# Mutating a minibinder against a CopG-like protein

The target was the CopG-like ribbon-helix-helix domain-containing protein from Okeania sp. KiyG1.

Target sequence: MRNYFKMPESEEKVRLTVFVPPWVRTALKQKLAPTTISQSQFVANLLESVLLEEGYGPQEKKYTSLVELVEFNYETLLADTTISKQVLDQLIKGKRPDTVTALRIALALDMQESDIKNLTENQERKEDVKNSV

Starting binder: DFRDRLRRLFRRFRRRLRRAGREGIKKIIKDFAFGVLDLYEEFKDDGDNDELKEEVLSILRELMRIRRSL

Computed backbone of the complex, before any changes:
């Protein structure tokens, strides 16, 4: 079991550069004028909120596929859920989980269902690229 | 029946929450969520309660979000 401990993520920031239509910049400036919130802080907060809601949060996102996630957490899933060994083995072979299985995995690992769905979609996207070449 | 079984699960969940210390709440939510998933899977072929089943899954997703924030 790898220990992904919490680190104080106090001040690390990276630059993100975007181009927006002029009306977006104007509206943002008008919206924030009566506040103490900078444009950068507002955009960062909004992006963070959306990404967290969609399940891309800093949950130690080290997995690139559902196969990888299930392999790393196999014993935890087997012990802490009612998912059968047969179903877990099928997931490791790349089978798509049904809704209930995805929810059981998310619940056991303190994730959201959308996190599991995104991992499944990423796996399928990689397979599609390989088949087209 | 699915509705009666769900009502029993929810009453047990509420009762446990009333008696819980702060550190027990996460486990109580997790136990309820697994119970709901077990019930949903048991009755998934029963067409009579499809709307209720979807509502329950929506509530479950919200509970998982709340549990993570605790």
């Amino acid at each position: 079991m790898r220990n992904y401990f919490k680190m104080p993520e106090s001040e690390e920031k990276v630059r993100l550069t975007v181009f927006v239509p002029p009306w977006v910049r104007t509206a943002l400036k008008q919206k924030l004028a009566p506040t103490t919130i900078s444009q950068s802080q507002f955009v960062a907060n909004l992006l963070e909120s959306v990404l967290l809601e969609e399940g891309y949060g800093p949950q130690e996102k080290k997995y690139t596929s559902l196969v990888e996630l299930v392999e790393f957490n196999y014993e935890t899933l087997l012990a802490d859920t009612t998912i059968s060994k047969q179903v877990l083995d099928q997931l490791i072979k790349g089978k798509r989980p049904d809704t209930v299985t995805a929810l059981r995995i998310a619940l056991a690992l303190d994730m959201q269902e959308s996190d599991i769905k995104n991992l499944t979609e990423n796996q399928e996207r990689k397979e599609d690229v390989k088949n087209s070449v | 029946d699915f509705r009666d079984r769900l009502r029993r699960l929810f009453r047990r969940f509420r009762r446990r929450l009333r008696r819980a210390g702060r550190e027990g709440i996460k486990k109580i939510i997790k136990d309820f969520a697994f119970g709901v998933l077990d019930l949903y899977e048991e009755f998934k072929d029963d067409g009579d309660n499809d709307e209720l089943k979807e509502e329950v899954l929506s509530i479950l997703r919200e509970l998982m979000r709340i549990r993570r924030s605790l």

All structures and binding outcomes here were predicted, not measured.

## A33M/R65Q

The binder's Ala33, in helix 2, rested on target Leu107, while Arg65, in helix 3, grazed target Glu53 and Gln112. With A33M/R65Q, predicted binding went up, and this candidate became the baseline.

Met33 still met Leu107, Gln65 hydrogen-bonded to Gln112, and binder Asp38 gained a hydrogen bond to target Thr82. Fuller packing or the polar bonds may have helped; neither mutation was tested alone.

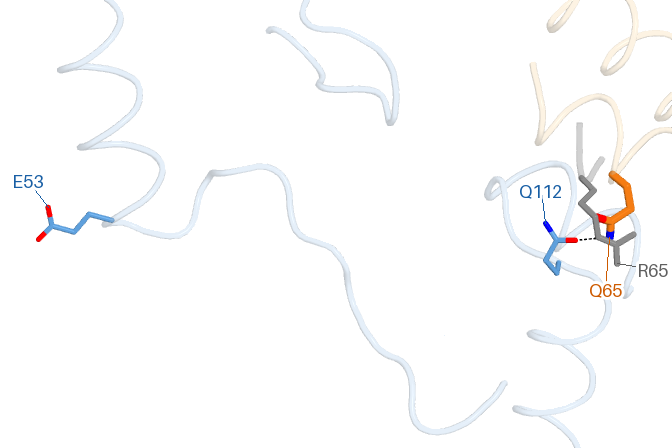
R65Q beside target Glu53 and Gln112, with the old side chain gray, the new one orange and target residues blue. Only one of the repeated predictions is pictured each time, with dashes for its possible hydrogen bonds; some don't hold up in repeat predictions, and the text doesn't count them.

## F34Y/L37I/M64N

In helix 2, Phe34 contacted target Thr81, Leu107 and Ala108, and Leu37 covered target Val100, Leu103 and Arg104; helix 3's Met64 touched target Ala106. After F34Y/L37I/M64N, modelled affinity was lower.

Tyr34 kept only Leu107, Ile37 lost Val100, and Asn64 hydrogen-bonded to the target's Met111 backbone. Lost nonpolar packing probably outweighed the gains.

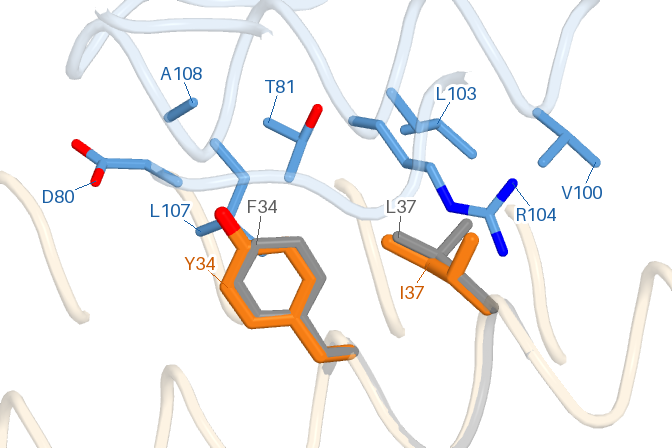
F34Y/L37I near target Thr81, Val100 and Leu107, with the old binder laid onto the new pose.

## D38N/R61E

Binder Asp38 bonded to target Thr82 and Arg104, while binder Arg61 paired with target Glu113, near Lys117. Against D38N/R61E, the baseline was predicted to be by far the better binder.

The candidate could not be placed reliably. Neutralizing one charge and reversing another plausibly broke both salt bridges.

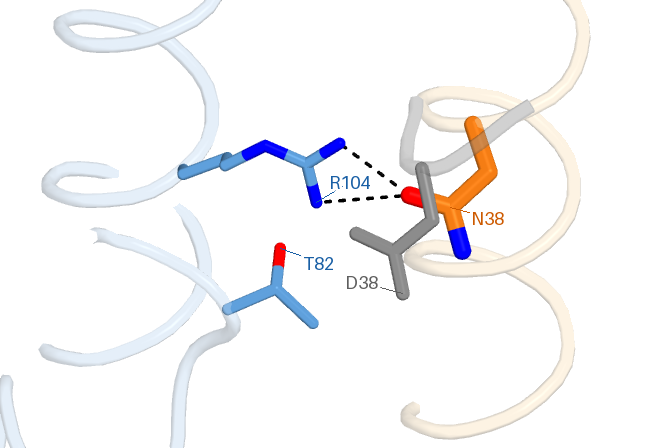
D38N beside target Thr82 and Arg104.

## L37Y/E41Q/R67Y

On the binder, Leu37 lay against target Val100, Leu103 and Arg104, Glu41 sat near target Asp98, and Arg67 paired with target Asp110. With L37Y/E41Q/R67Y, computed binding fell sharply.

No trustworthy pose emerged. Tyrosine may have been too bulky at 37, but its effect was not isolated.

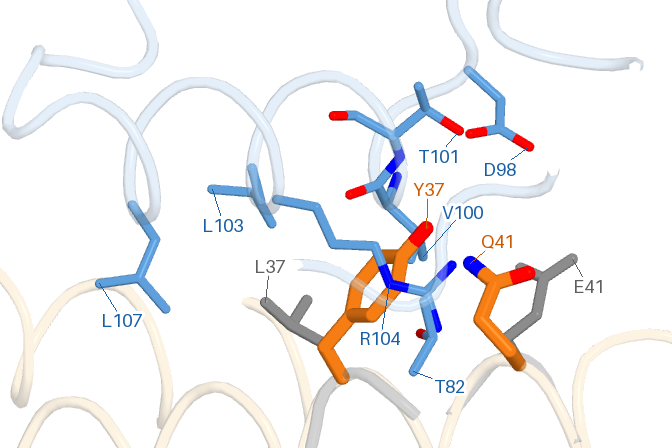
L37Y/E41Q laid onto the earlier pose, near target Asp98, Val100 and Arg104.

## R61D/R67F/R68I

Helix 3's Arg61 and Arg67 formed salt bridges with target Glu113 and Asp110, respectively, and its Arg68 leaned on target Gln112. After R61D/R67F/R68I, predicted affinity was far lower.

The binding geometry was uncertain. Both candidates with an acid at 61 had fared badly, suggesting repulsion from Glu113.

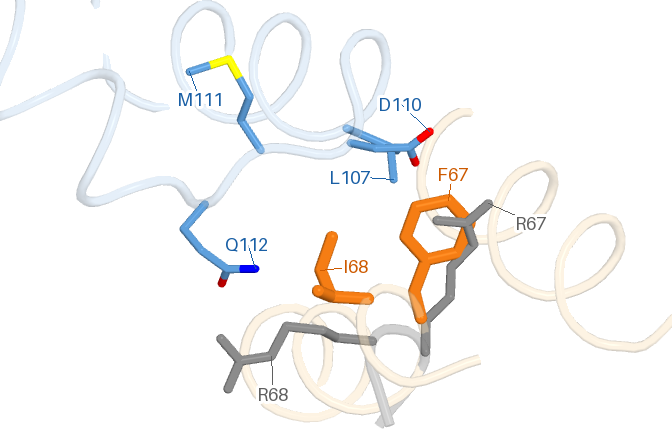
R67F/R68I laid onto the earlier pose, near target Asp110, Met111 and Gln112.

## R67V

This mutation removed the binder arginine that paired with target Asp110. With R67V, the baseline was outperformed in the prediction, and the mutation was kept.

Val67 made no lasting contact, but binder Lys26 and Lys30 now both paired with Asp110, and Lys30 hydrogen-bonded to the target's Leu107 backbone. Removing the arginine apparently freed the acid for better-placed partners.

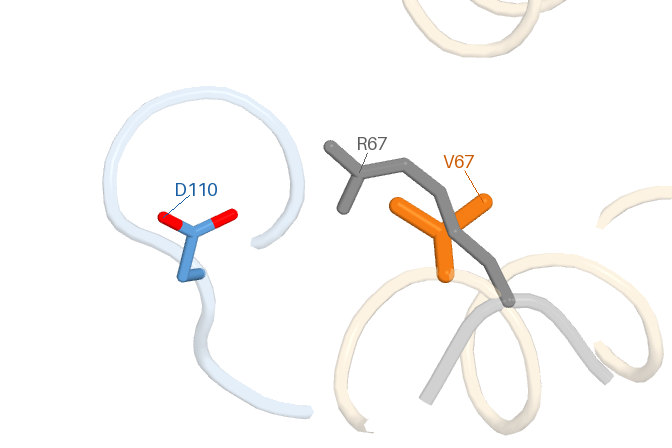
R67V beside target Asp110.

## L9K/G35D/R68I

Leu9 in helix 1 and Gly35 in helix 2 had no stable target contacts; binder Arg68 touched target Gln112. With L9K/G35D/R68I, modelled binding rose, and all three entered the baseline.

Lys9 and Asp35 remained unengaged, whereas Ile68 nestled against target Asp110, Met111 and Gln112. That broader packing was the likeliest explanation, although the other mutations could have contributed.

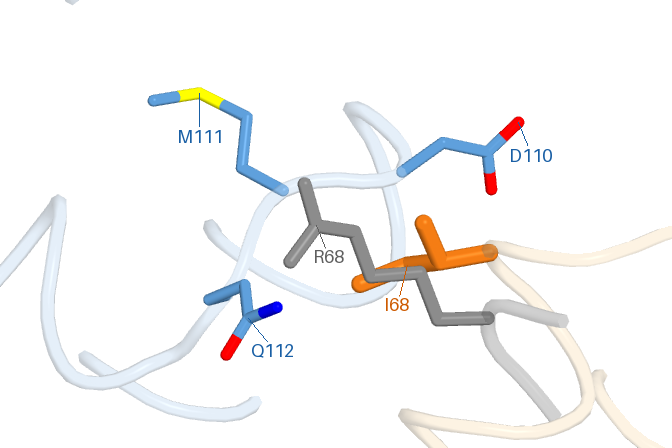
R68I beside target Asp110, Met111 and Gln112.

## F34N

The binder's Phe34 now spanned target Thr81, Arg104, Leu107 and Ala108. After F34N, expected affinity was lower.

Asn34 only brushed Arg104 and Leu107, and binder Asp38 lost its hydrogen bond to target Thr82. A small polar amide seemed a poor substitute for the ring's broad nonpolar face.

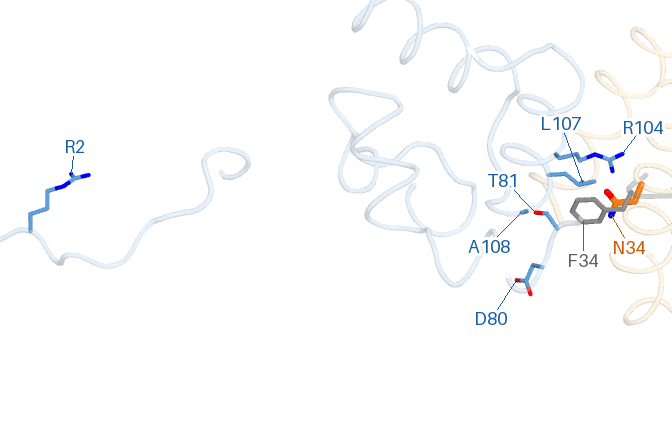
F34N among target Thr81, Arg104, Leu107 and Ala108.

## F34L

Here leucine replaced the same binder ring, which reached from target Thr81 to Ala108. Against F34L, the baseline remained the better predicted binder.

Leu34 contacted only target Leu107, and the bond to target Thr82 vanished again. Hydrophobicity alone was apparently insufficient without the ring's size and shape.

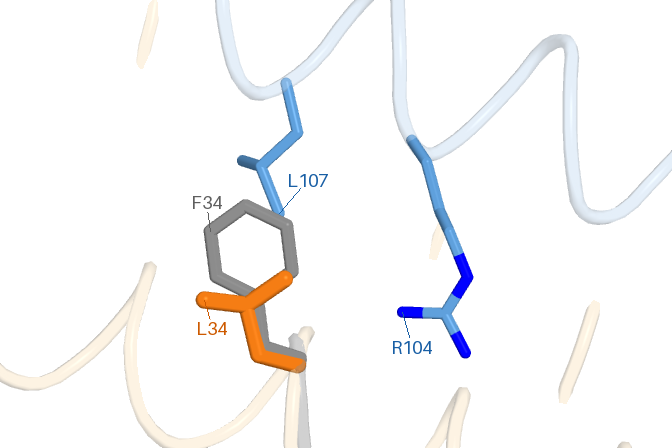
F34L near target Arg104 and Leu107, with the old binder laid onto the new pose.

## K30L/Q65M

Binder Lys30 packed against target Leu107, bonded to its backbone and paired with target Asp110; binder Gln65 by now only skimmed target Gln112. With K30L/Q65M, predicted binding dropped steeply.

No dependable pose was found. Leucine can form neither of lysine's polar bonds, making position 30 the stronger suspect.

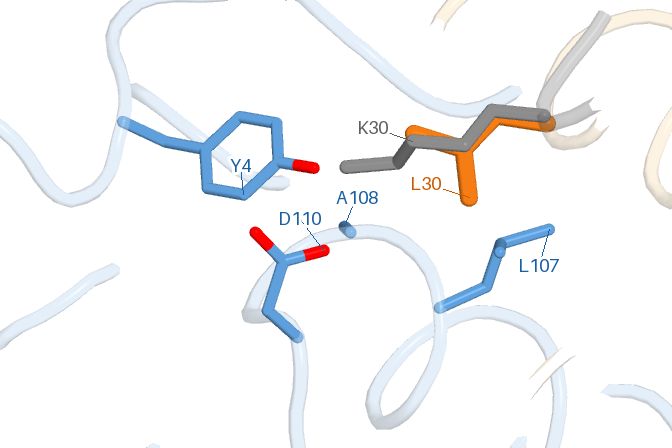
K30L laid onto the earlier pose, near target Leu107 and Asp110.

## R18A

Arg18, in the binder's helix 1, had no persistent target partner. After R18A, computed affinity was about the same, and the baseline stood.

Ala18 found no partner either, as would suit a position outside the interface.

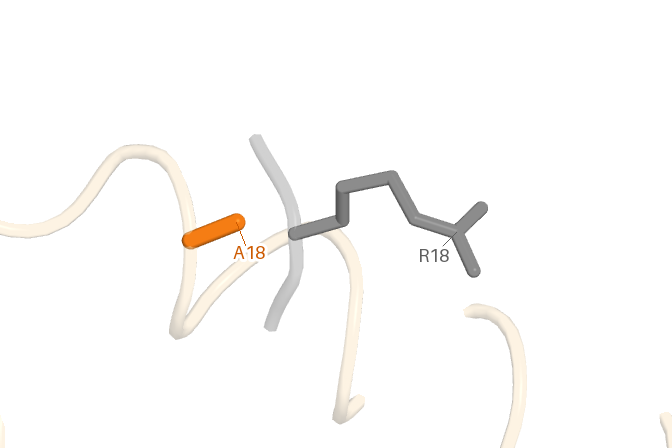
R18A, with no target residue close enough to draw.

## G24Q/F34N/M64I

The binder's loop residue Gly24 made no steady contact, Phe34 covered the patch around target Leu107, and Met64 lay on target Ala106 and Leu107. Against G24Q/F34N/M64I, the baseline was predicted to bind better.

Gln24 added no contact, Asn34 scarcely reached the target, and Ile64 shifted to target Gln112. Since F34N had hurt alone, it could account for the decline.

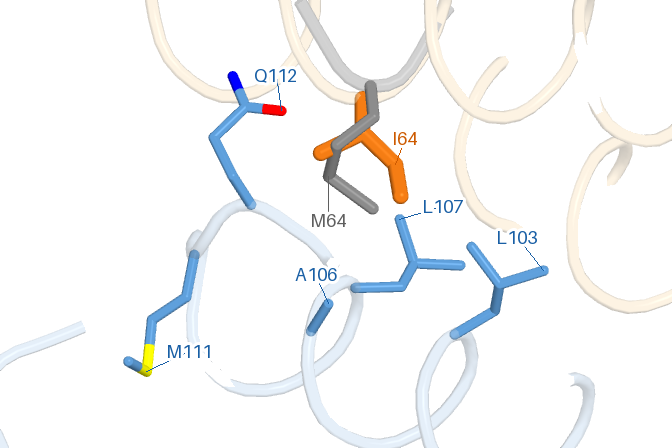
M64I near target Ala106, Leu107 and Gln112.

## K26Y

Lys26, in the binder's helix 2, formed a salt bridge with target Asp110. With K26Y, modelled binding went down sharply.

Tyr26 hydrogen-bonded to Asp110 and packed against target Tyr4. These neutral contacts apparently could not replace a positive charge beside the acid.

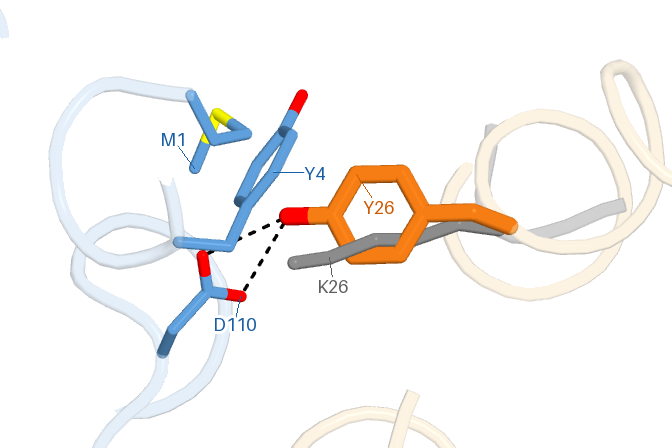
K26Y near target Met1, Tyr4 and Asp110.

## F34N/F43Y/M64I

Binder Phe34 and Met64 both touched target Leu107, while helix 2's Phe43 had no regular partner. After F34N/F43Y/M64I, predicted affinity was lower.

Tyr43 stayed unengaged, and Asn34 and Ile64 made only glancing contacts. Thinner hydrophobic packing was the probable cause.

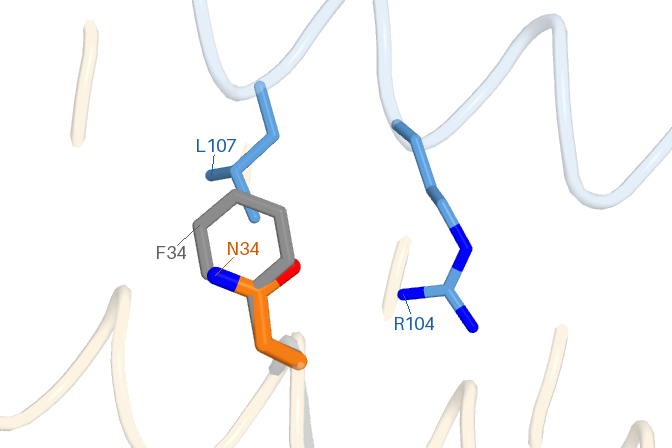
F34N near target Arg104 and Leu107, with the old binder laid onto the new pose.

## I68Y

Binder Ile68 sat against target Asp110, Met111 and Gln112. Compared with I68Y, the baseline was the better computed binder.

Tyr68 kept those neighbors, so local contacts did not explain the result. Binder Glu41 lost its contacts with target Val100 and Arg104, perhaps because the larger ring shifted the binder.

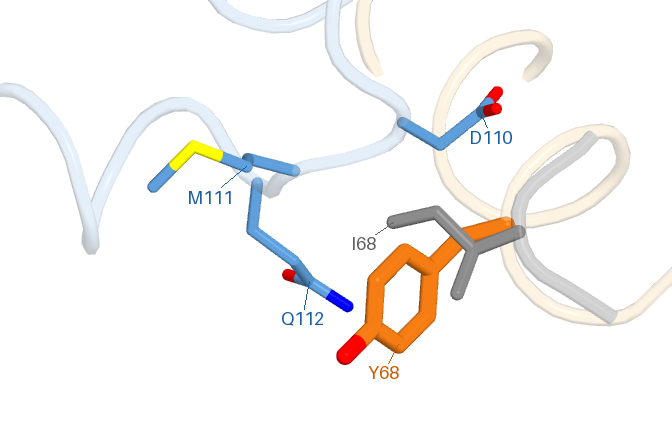
I68Y beside target Asp110, Met111 and Gln112.

## R8A/F34N/M64I

Helix 1's Arg8 lacked a stable target contact, whereas binder Phe34 and Met64 shared target Leu107. With R8A/F34N/M64I, expected binding fell greatly.

Ala8 remained unengaged, and Asn34 and Ile64 merely grazed the target. Lost packing likely contributed, but the contacts did not explain why this drop exceeded those of similar candidates.

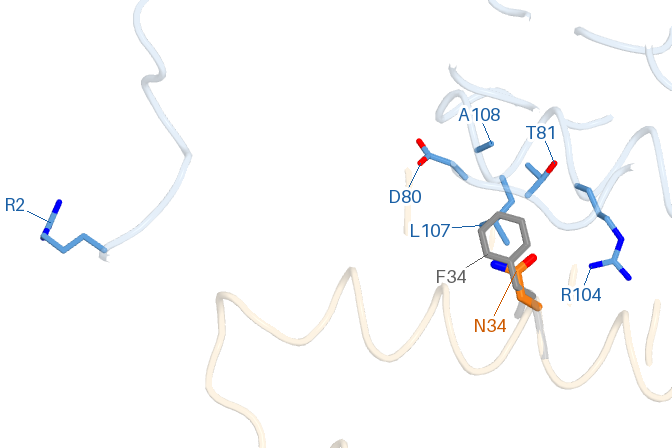
F34N near target Thr81, Arg104, Leu107 and Ala108.

## F34M

Flexible, nonpolar methionine replaced the binder ring that lay across target Thr81, Arg104, Leu107 and Ala108. After F34M, modelled affinity was lower.

Met34 hardly reached Arg104 and Leu107, and binder Glu41 lost its packing against target Val100. A flexible chain presumably filled this site less well than a flat ring.

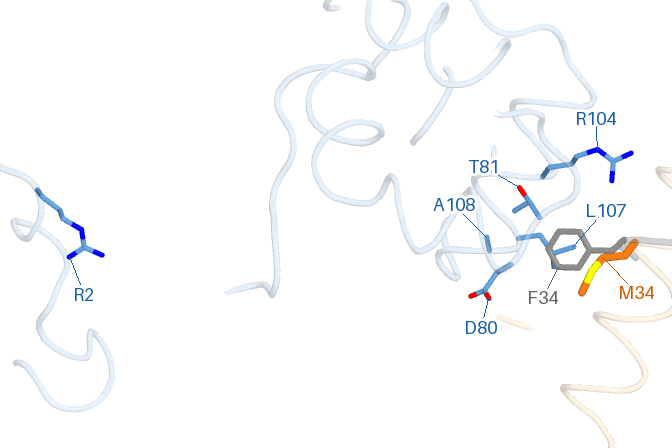
F34M among target Thr81, Arg104, Leu107 and Ala108.

## L9K/A33M/G35D/R65Q/R67V/R68I

The best design carried these mutations. It had a confidently modelled interface and was predicted to bind far better than the starting binder.

Final binder: DFRDRLRRKFRRFRRRLRRAGREGIKKIIKDFMFDVLDLYEEFKDDGDNDELKEEVLSILRELMQIVISL

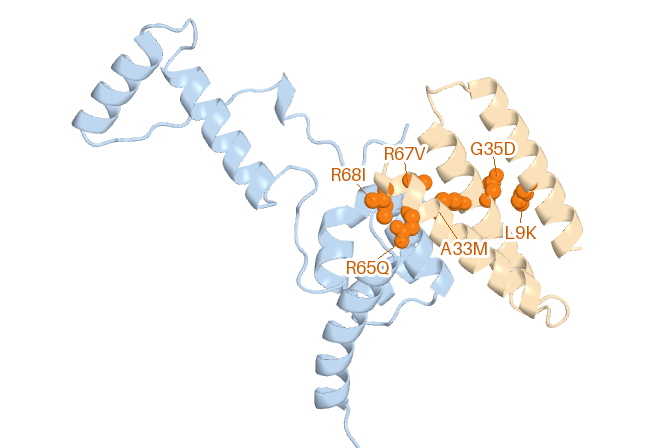
The final complex, with the target pale blue, the binder pale orange and the mutated side chains as orange spheres.

The predictions favored a binder that covered the target's Val100 to Ala108 stretch with hydrophobic side chains: Met33, Phe34, Leu37, Tyr40 and Met64. Phenylalanine beat every single substitution at 34, and isoleucine was preferred to tyrosine at 68.

Around that core, they favored complementary charges: binder Lys26 and Lys30 for target Asp110, binder Asp38 and Glu41 for target Arg104, and binder Arg61 for target Glu113. They argued against losing the ring at 34, neutralizing Lys26, or keeping arginine rather than valine at 67. On evidence from combined mutations only, leucine at 30, tyrosine at 37 and acids at 61 also looked best avoided.